# Side-chain swaps in a minibinder against YncA

The target is the N-acyltransferase YncA from Actinomycetes: MSDAPAVPQTPAAAETPQPAPAAGIRAARTEDLAAVRDIYNHYVRTSTVTFDEEETELAVWEHKHELLASTGLPFLVAEDAAGVVLGFAYAQHWRAKSAYRFSAENTIYLSPDAAGRGLGKALLEALLDASAKAGLHELIAVIEPTAAAASIALHHRYGFVDAGHLKGVGVKFGRTLDVLFLQKSL

The starting minibinder has 90 residues: GLTKKEIRAILRKFYKLVGKLNKALQAGESEKKLEKLGKKVAKYWKKHKKVMKEAEITLLAFNNKKLVIWMVAEGDELKPHIERKPGASQ

A model of the two together, with the target as the first chain:
């Protein structure tokens, strides 16, 4: 069984400043998971922010939610005033070896309908706080750099530093793709 | 072979057991109770090891201010560990 890390991605935020969103950041619930799947699968179909090439089934998200909830790791959603899920974020253990028990890979995705609302910032802030409260020491973001300049800048603003660049390790849409690692101590 | 529904039910029960252990940790329950619950998690993992290995359930970890609990797969067993953090009183 492969223990290679998942490739978490954050879509770029729009340039234009907008008023603070009315949306709240909260723990994900089972009923959010269809929306989470749909957001993720949009990017599976359309971009290199994830190296998944097959759309995920709901059961994948149910499993992830149960794993993270049972171990006290954060799985968060951003929702608007009407309760529509606009984005999600989570932290999961970096790799399945015991020496990594205080290290996690973070993931942030925004609904394409939610760009430019400051939600990436809000989710990352909440994820950092919840990860520290969960007792994690290190977070690692794994980013495909051609699709994610705004995400890289956001992570740098929140104290992530460059921690490695793997060239040519992925292929999607016939394109050869890099992976950038960004790391933050909590 | 097991159906997708049966596999999901096995995993849900496993995570329920893991959640009970973590809740006991967060409630400050004794190390003896934590060890007993950890053994229940390990026993259930071993009973369903084929499902657990396919789902890649090989490391679980959680902590409070005083203790770290972590469980790691070694061969056909999930091995629990409880460690005191530096400075924690007994």
């Amino acid at each position: 069984m492969s223990d290679a890390p998942a490739v978490p991605q954050t879509p770029a935020a729009a340039e234009t400043p907008q008023p603070a969103p009315a949306a709240g950041i909260r723990a994900a619930r089972t009923e959010d998971l269809a929306a989470v799947r749909d957001i993720y699968n949009h990017y599976v179909r359309t971009s290199t922010v994830t190296f998944d090439e097959e759309e995920t089934e709901l059961a994948v998200w149910e499993h992830k939610h149960e794993l993270l909830a049972s171990t006290g790791l954060p799985f968060l959603v951003a929702e608007d005033a009407a309760g529509v899920v606009l984005g999600f974020a989570y932290a999961q253990h970096w790799r399945a070896k015991s020496a990594y028990r205080f290290s996690a890979e973070n993931t942030i995705y925004l609904s394409p309908d939610a760009a430019g609302r400051g939600l990436g910032k809000a989710l990352l802030e909440a994820l950092l706080d919840a990860s520290a409260k969960a007792g994690l020491h290190e977070l690692i973001a794994v980013i495909e750099p051609t699709a994610a300049a705004a995400s890289i800048a956001l992570h740098h603003r929140y104290g992530f530093v460059d921690a490695g660049h793997l060239k040519g390790v992925g292929v999607k849409f016939g394109r050869t793709l890099d992976v950038l690692f960004l790391q933050k101590s909590l | 072979g097991l159906t997708k529904k049966e596999i999901r039910a096995i995993l849900r029960k496993f995570y329920k057991l893991v959640g009970k252990l973590n809740k006991a940790l967060q409630a400050g329950e004794s190390e003896k109770k934590l060890e007993k619950l950890g053994k229940k998690v390990a026993k259930y993992w071993k009973k369903h090891k084929k499902v657990m290995k396919e789902a890649e359930i090989t490391l679980l970890a959680f902590n409070n201010k005083k203790l770290v609990i972590w469980m790691v797969a070694e061969g056909d067993e999930l091995k629990p560990h409880i460690e005191r953090k530096p400075g924690a009183s007994q």

The site has two parts. A helical stretch of the target presents Glu62, His63, Glu66, Leu67, Ser70 and Thr71, mostly to the binder's first helix. A target loop containing Ala96, Lys97, Ser98, Arg101 and Phe102 meets the binder's strands.

All structures and outcomes here are computed predictions rather than measurements. Each design is made from, and compared with, the best so far, called the reference. Residues belong to the binder unless assigned to the target.

## Design 1: L59N and W70Y

Leu59, in the first strand, rests against target Ala96, Lys97 and Ser98. Trp70, in the second, covers target Ser98 and Arg101. Predicted binding under these swaps is greatly impaired. Asn59 only grazes the loop, and Tyr70 keeps just the arginine contact, suggesting that too much nonpolar surface is lost.

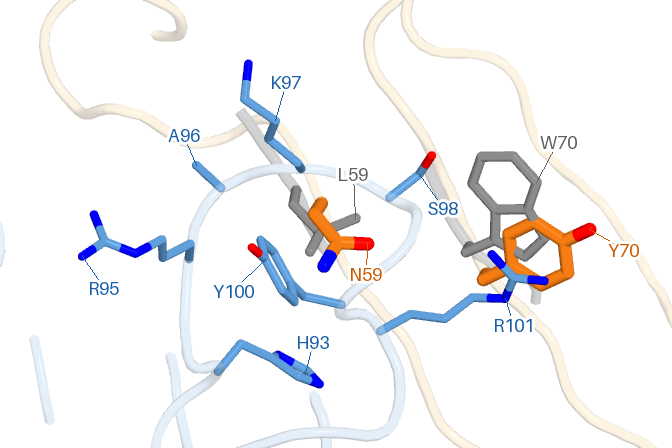
L59N and W70Y (old side chains gray, new orange) beside target residues (blue) including Ala96, Lys97, Ser98 and Arg101. Each close-up shows one of several predicted models, with close polar atoms joined by dashes; the text follows the consensus of the predictions, so the two can differ.

## Design 2: K4Y and F62Y

Lys4, in the first helix, has no lasting target contact, while first-strand Phe62 lies against target Thr71. Relative to the reference, the pair makes the modelled interaction far weaker. The binder cannot be placed reliably. The added hydroxyl at 62 may fit poorly, though K4Y could contribute.

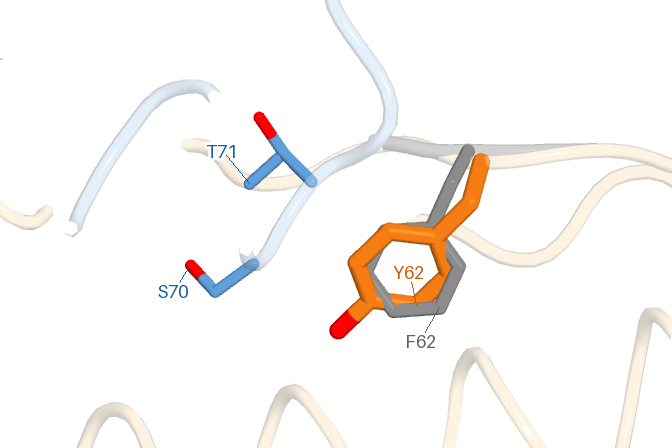
F62Y beside target Ser70 and Thr71.

## Design 3: R12H and E56M

Arg12, in the first helix, forms a salt bridge with target Glu66, and loop residue Glu56 brushes target Ser2. The swaps leave an about equally good predicted binder and are not kept. Met56 makes no steady contact, but His12 hydrogen-bonds to the same glutamate, perhaps compensating for the bridge.

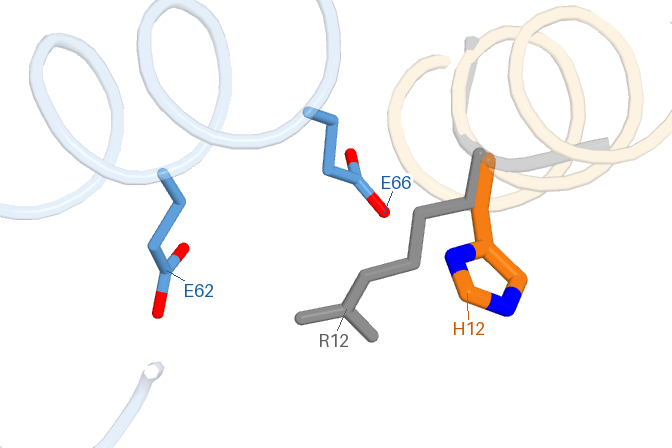
R12H beside target Glu62 and Glu66.

## Design 4: Y15R, E56G and I57H

Tyr15, in the first helix, sits against target His63, Glu66, Leu67 and Ser70, hydrogen-bonding to the histidine. Loop residues Glu56 and Ile57 graze target Ser2 and His63, respectively. The effect on computed binding is a large reduction. No dependable arrangement emerges, possibly because flexible, charged arginine cannot replace the ring, though the loop swaps may also matter.

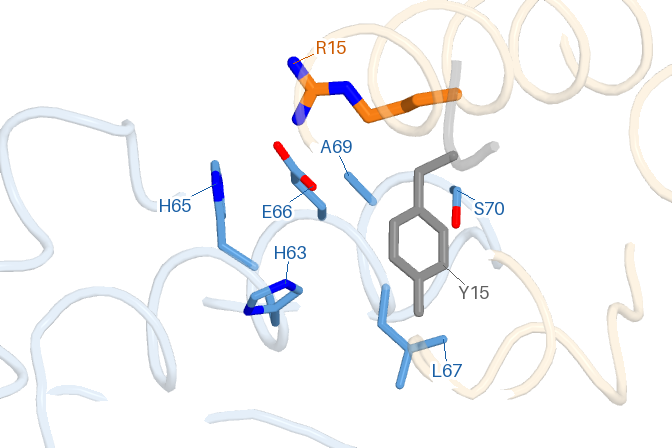
Y15R beside target residues including His63, Glu66, Leu67 and Ser70.

## Design 5: Y15G and E56D

These swaps remove the Tyr15 ring from the target helix and shorten Glu56, near target Ser2. Predicted binding is severely impaired, and the binder's placement becomes uncertain. Glycine offers no side chain for packing and tends to destabilize helices, making Y15G the likelier cause.

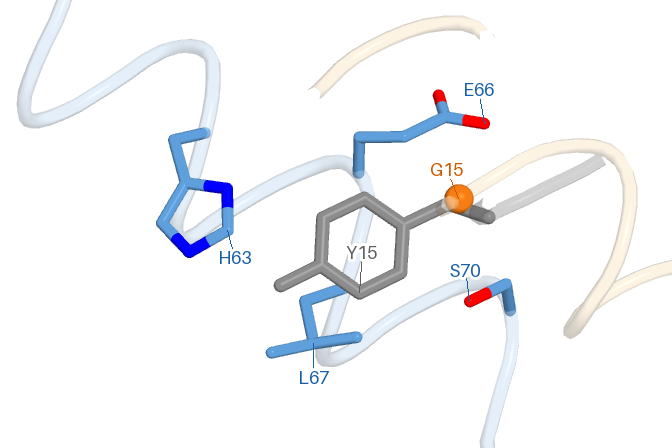
Y15G beside target His63, Glu66, Leu67 and Ser70.

## Design 6: N22K, E56H and N63Q

Asn22, in the first helix, hydrogen-bonds to the backbone of target Ser70. Glu56 skims target Ser2, and first-strand Asn63 skims target Phe102, Ala134 and Gly135. The swaps make the predicted interaction far weaker, with no well-defined complex. Longer side chains may not fit where the asparagines sit, but no swap is isolated.

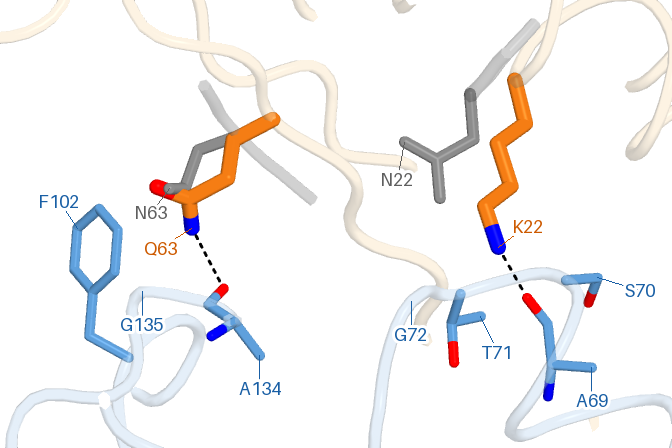
N22K and N63Q beside target residues including Ser70, Phe102, Ala134 and Gly135.

## Design 7: Y15F and E77D

Tyr15 loses the hydroxyl available for its hydrogen bond to target His63. Glu77, in the third strand, has no steady target partner. The pair yields a stronger predicted binder, which becomes the reference. Phe15 keeps the tyrosine's packing partners, and Ile57 now settles against target His63. The ring therefore seems more important than its hydroxyl, although E77D may share the credit.

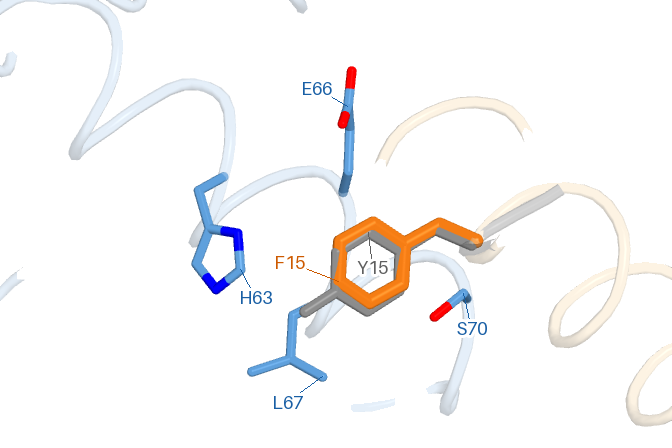
Y15F beside target His63, Glu66, Leu67 and Ser70.

## Design 8: V68M and V72Y

In the second strand, Val68 contacts target Phe102 and Val72 contacts target Ser98. The effect on predicted binding, judged against the reference, is a reduction. Met68 additionally reaches target Arg101, and Tyr72 reaches target Lys97, which Leu59 loses. The bulkier residues may disturb existing packing.

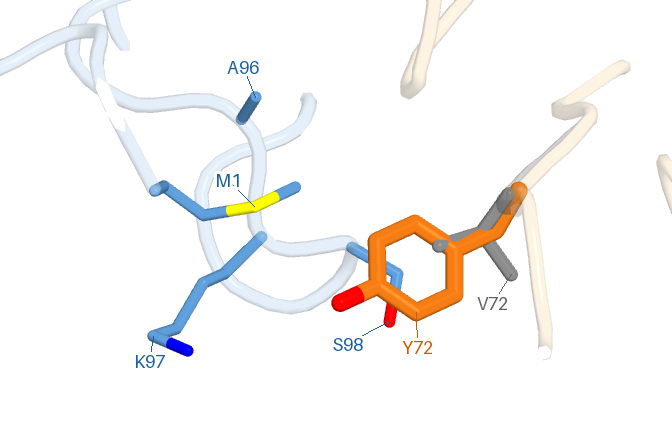
V72Y beside target Met1, Ala96, Lys97 and Ser98.

## Design 9: F62N and E83D

Phe62 leans on target Thr71, while third-strand Glu83 forms a salt bridge with target Arg101. Modelled binding under these swaps is greatly impaired. The new contacts cannot be assigned with confidence; losing the ring and shortening the acid are both plausible causes.

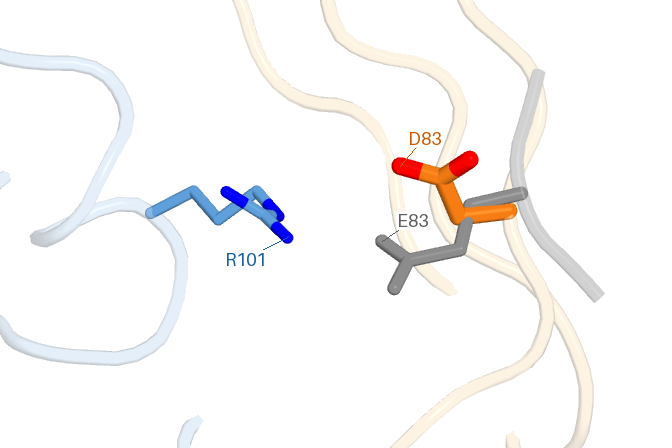
E83D beside target Arg101.

## Design 10: W45Y and P80V

Neither Trp45, in the second helix, nor Pro80, in the third strand, steadily touches the target. The swaps make the predicted interaction neither stronger nor weaker, so the reference stands. Both positions stay off the interface, although Ile57, Leu59 and Asn63 lose contacts at no evident cost.

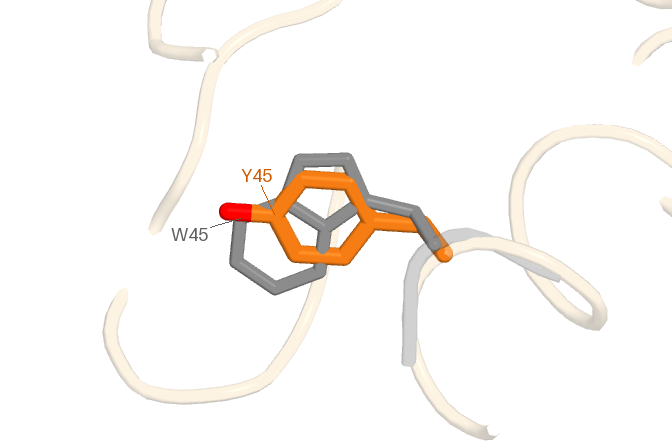
W45Y, with no target residue close enough to draw.

## Design 11: T58E

Loop residue Thr58 lightly touches target Ala96. The swap leaves an equally good binder by prediction and is set aside. Glu58 is just as peripheral, which may explain the tolerance. Target His63 gains contact with binder Leu11 while losing binder Phe15 and Ile57.

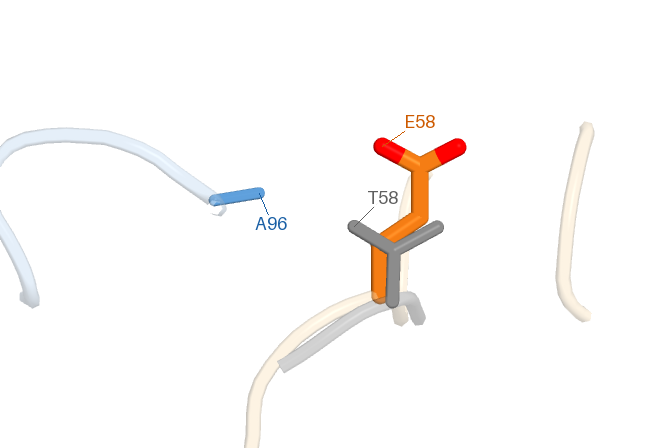
T58E beside target Ala96.

## Design 12: V18Y, N63G and W70S

Val18, in the first helix, meets target Ser70. In this reference Asn63 hydrogen-bonds to the backbone of target Ala134, and Trp70 covers target Ser98 and Arg101. The effect on expected binding is a large reduction, and no reliable placement remains. Crowding at 18, a looser backbone at 63 or lost packing at 70 could be responsible.

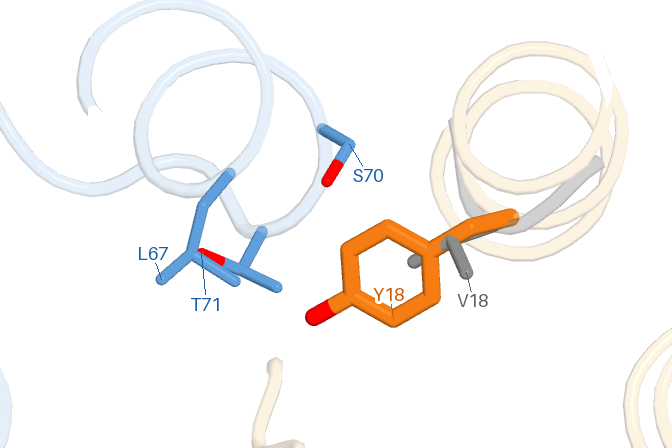
V18Y, laid onto the earlier design's pose, beside target Leu67, Ser70 and Thr71.

## Design 13: L59N and V68D

Leu59 lies along target Ala96 to Ser98, and Val68 touches target Phe102. Predicted binding under the pair is preserved, and the reference is unchanged. Asn59 retains only the alanine contact. Asp68 forms a salt bridge with target Arg101 as Glu83 loses its own, and Leu60 and Asn63 also lose contacts. Gains and losses may cancel.

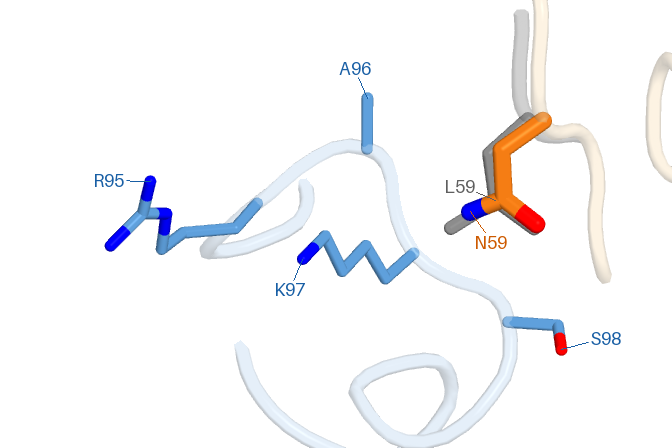
L59N beside target Arg95, Ala96, Lys97 and Ser98.

## Design 14: R8G and L60G

Arg8, in the first helix, forms a salt bridge with target Glu62, and first-strand Leu60 presses against target Thr71. The swaps make the computed interaction far weaker. Both contacts vanish, Phe15 leaves target Ser70, and Thr58 meets target His93 and Arg95. The glycines apparently let the binder shift.

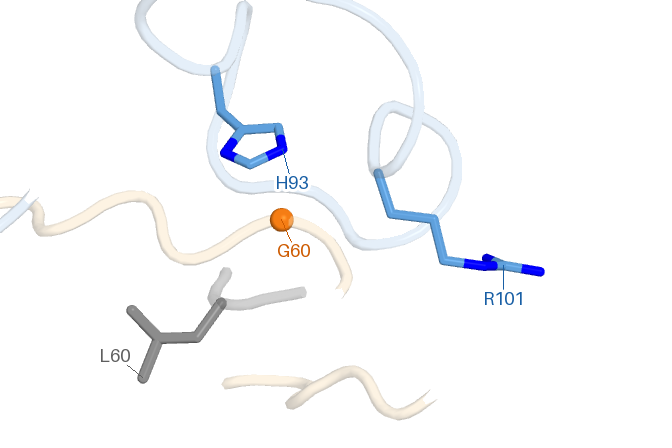
L60G, with the old binder laid onto the new pose, beside target His93 and Arg101.

## Design 15: R8K

Arg8, paired with target Glu62, becomes lysine. This leaves a comparable predicted binder, and the reference keeps arginine. Lys8 maintains the salt bridge, suggesting that either positive side chain serves.

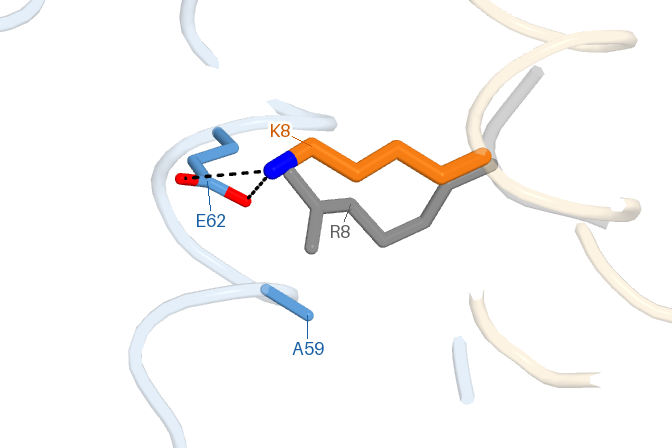
R8K beside target Ala59 and Glu62.

## Design 16: R8H and R12N

Arg8 and Arg12 pair with target Glu62 and Glu66, respectively. The effect of these swaps on predicted binding is a reduction. His8 touches target Glu62 and hydrogen-bonds to target His63, while Asn12 scarcely reaches target Glu66. Losing both salt bridges probably outweighs the new contacts.

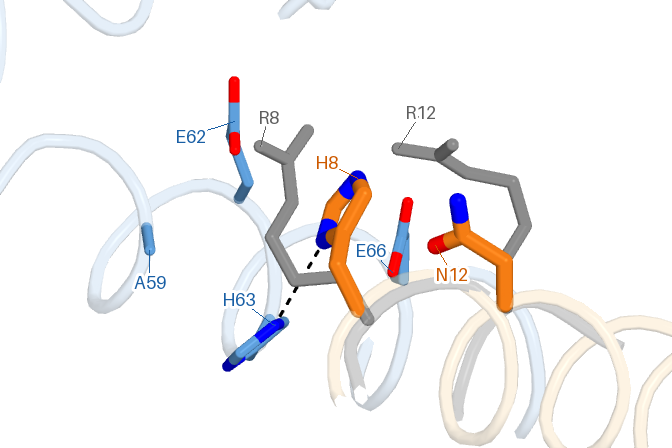
R8H and R12N beside target Ala59, Glu62, His63 and Glu66.

## Design 17: R12H, T58E and P80V

Arg12 bridges to target Glu66, Thr58 grazes target Ala96, and Pro80 has no steady partner. Predicted binding is improved, and all three swaps enter the reference. His12 both hydrogen-bonds to and rests against the glutamate, while Glu58 and Val80 gain no contacts. That closer fit may help, but each swap appeared earlier in a neutral design, and the contacts do not fully explain the gain.

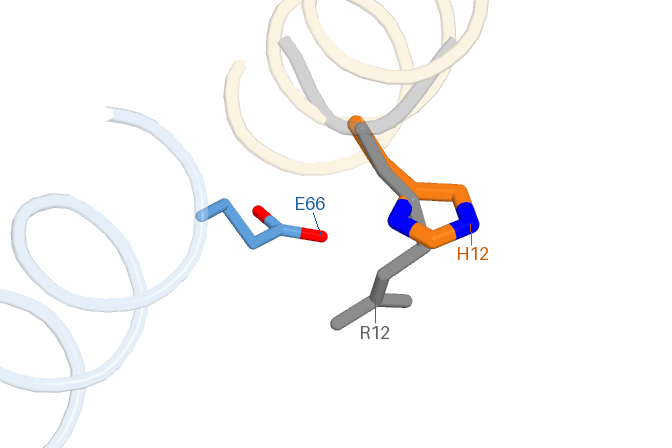
R12H beside target Glu66.

## Design 18: V68D

Val68, against target Phe102, becomes aspartate. This makes the predicted interaction stronger, and the swap is kept. Asp68 retains that contact and takes over from Glu83 as the salt-bridge partner of target Arg101. Position 68 seems the better place for the acid. In design 13, L59N may have masked this benefit, although the reference also differed.

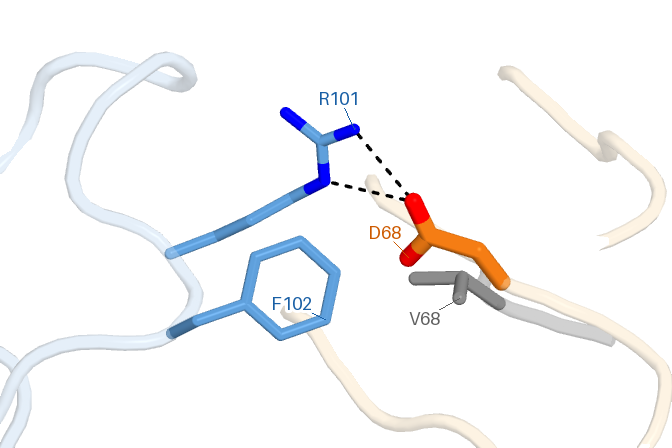
V68D beside target Arg101 and Phe102.

## The final design and the target's preferences

Design 18 is the best overall, carrying R12H, Y15F, T58E, V68D, E77D and P80V. Its interface is confidently modelled, and its predicted binding is far better than that of the starting design.

Its sequence is: GLTKKEIRAILHKFFKLVGKLNKALQAGESEKKLEKLGKKVAKYWKKHKKVMKEAEIELLAFNNKKLDIWMVAEGDDLKVHIERKPGASQ

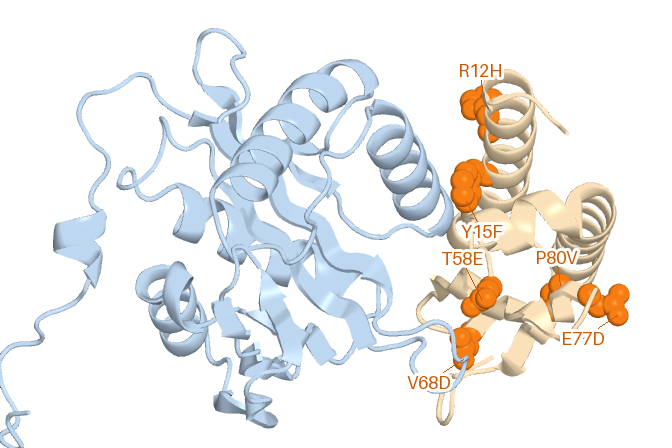
The final complex, with the target pale blue, the binder pale orange and side chains changed from the start as orange spheres.

Against the target helix, the predictions favor an aromatic ring at binder position 15, with phenylalanine in the best design, and histidine or arginine at 12 to engage target Glu66. Arginine and lysine both serve at 8, although that salt bridge is not among the final design's main contacts. Val18 and Asn22 meet target Ser70, while hydrophobic Leu60 and Phe62 cover target Thr71.

Against the target loop, they favor aspartate at 68 for target Arg101, the only gain traced to a single swap. Nonpolar Leu59 and Trp70 supply packing, and Asn63 hydrogen-bonds to the target backbone nearby.

They disfavor glycine at contact positions, small polar replacements for the interface rings, extra bulk at 68 and 72 together, and losing the positive charges at both 8 and 12. These cautions come from combined swaps, so they apply less certainly to any one position.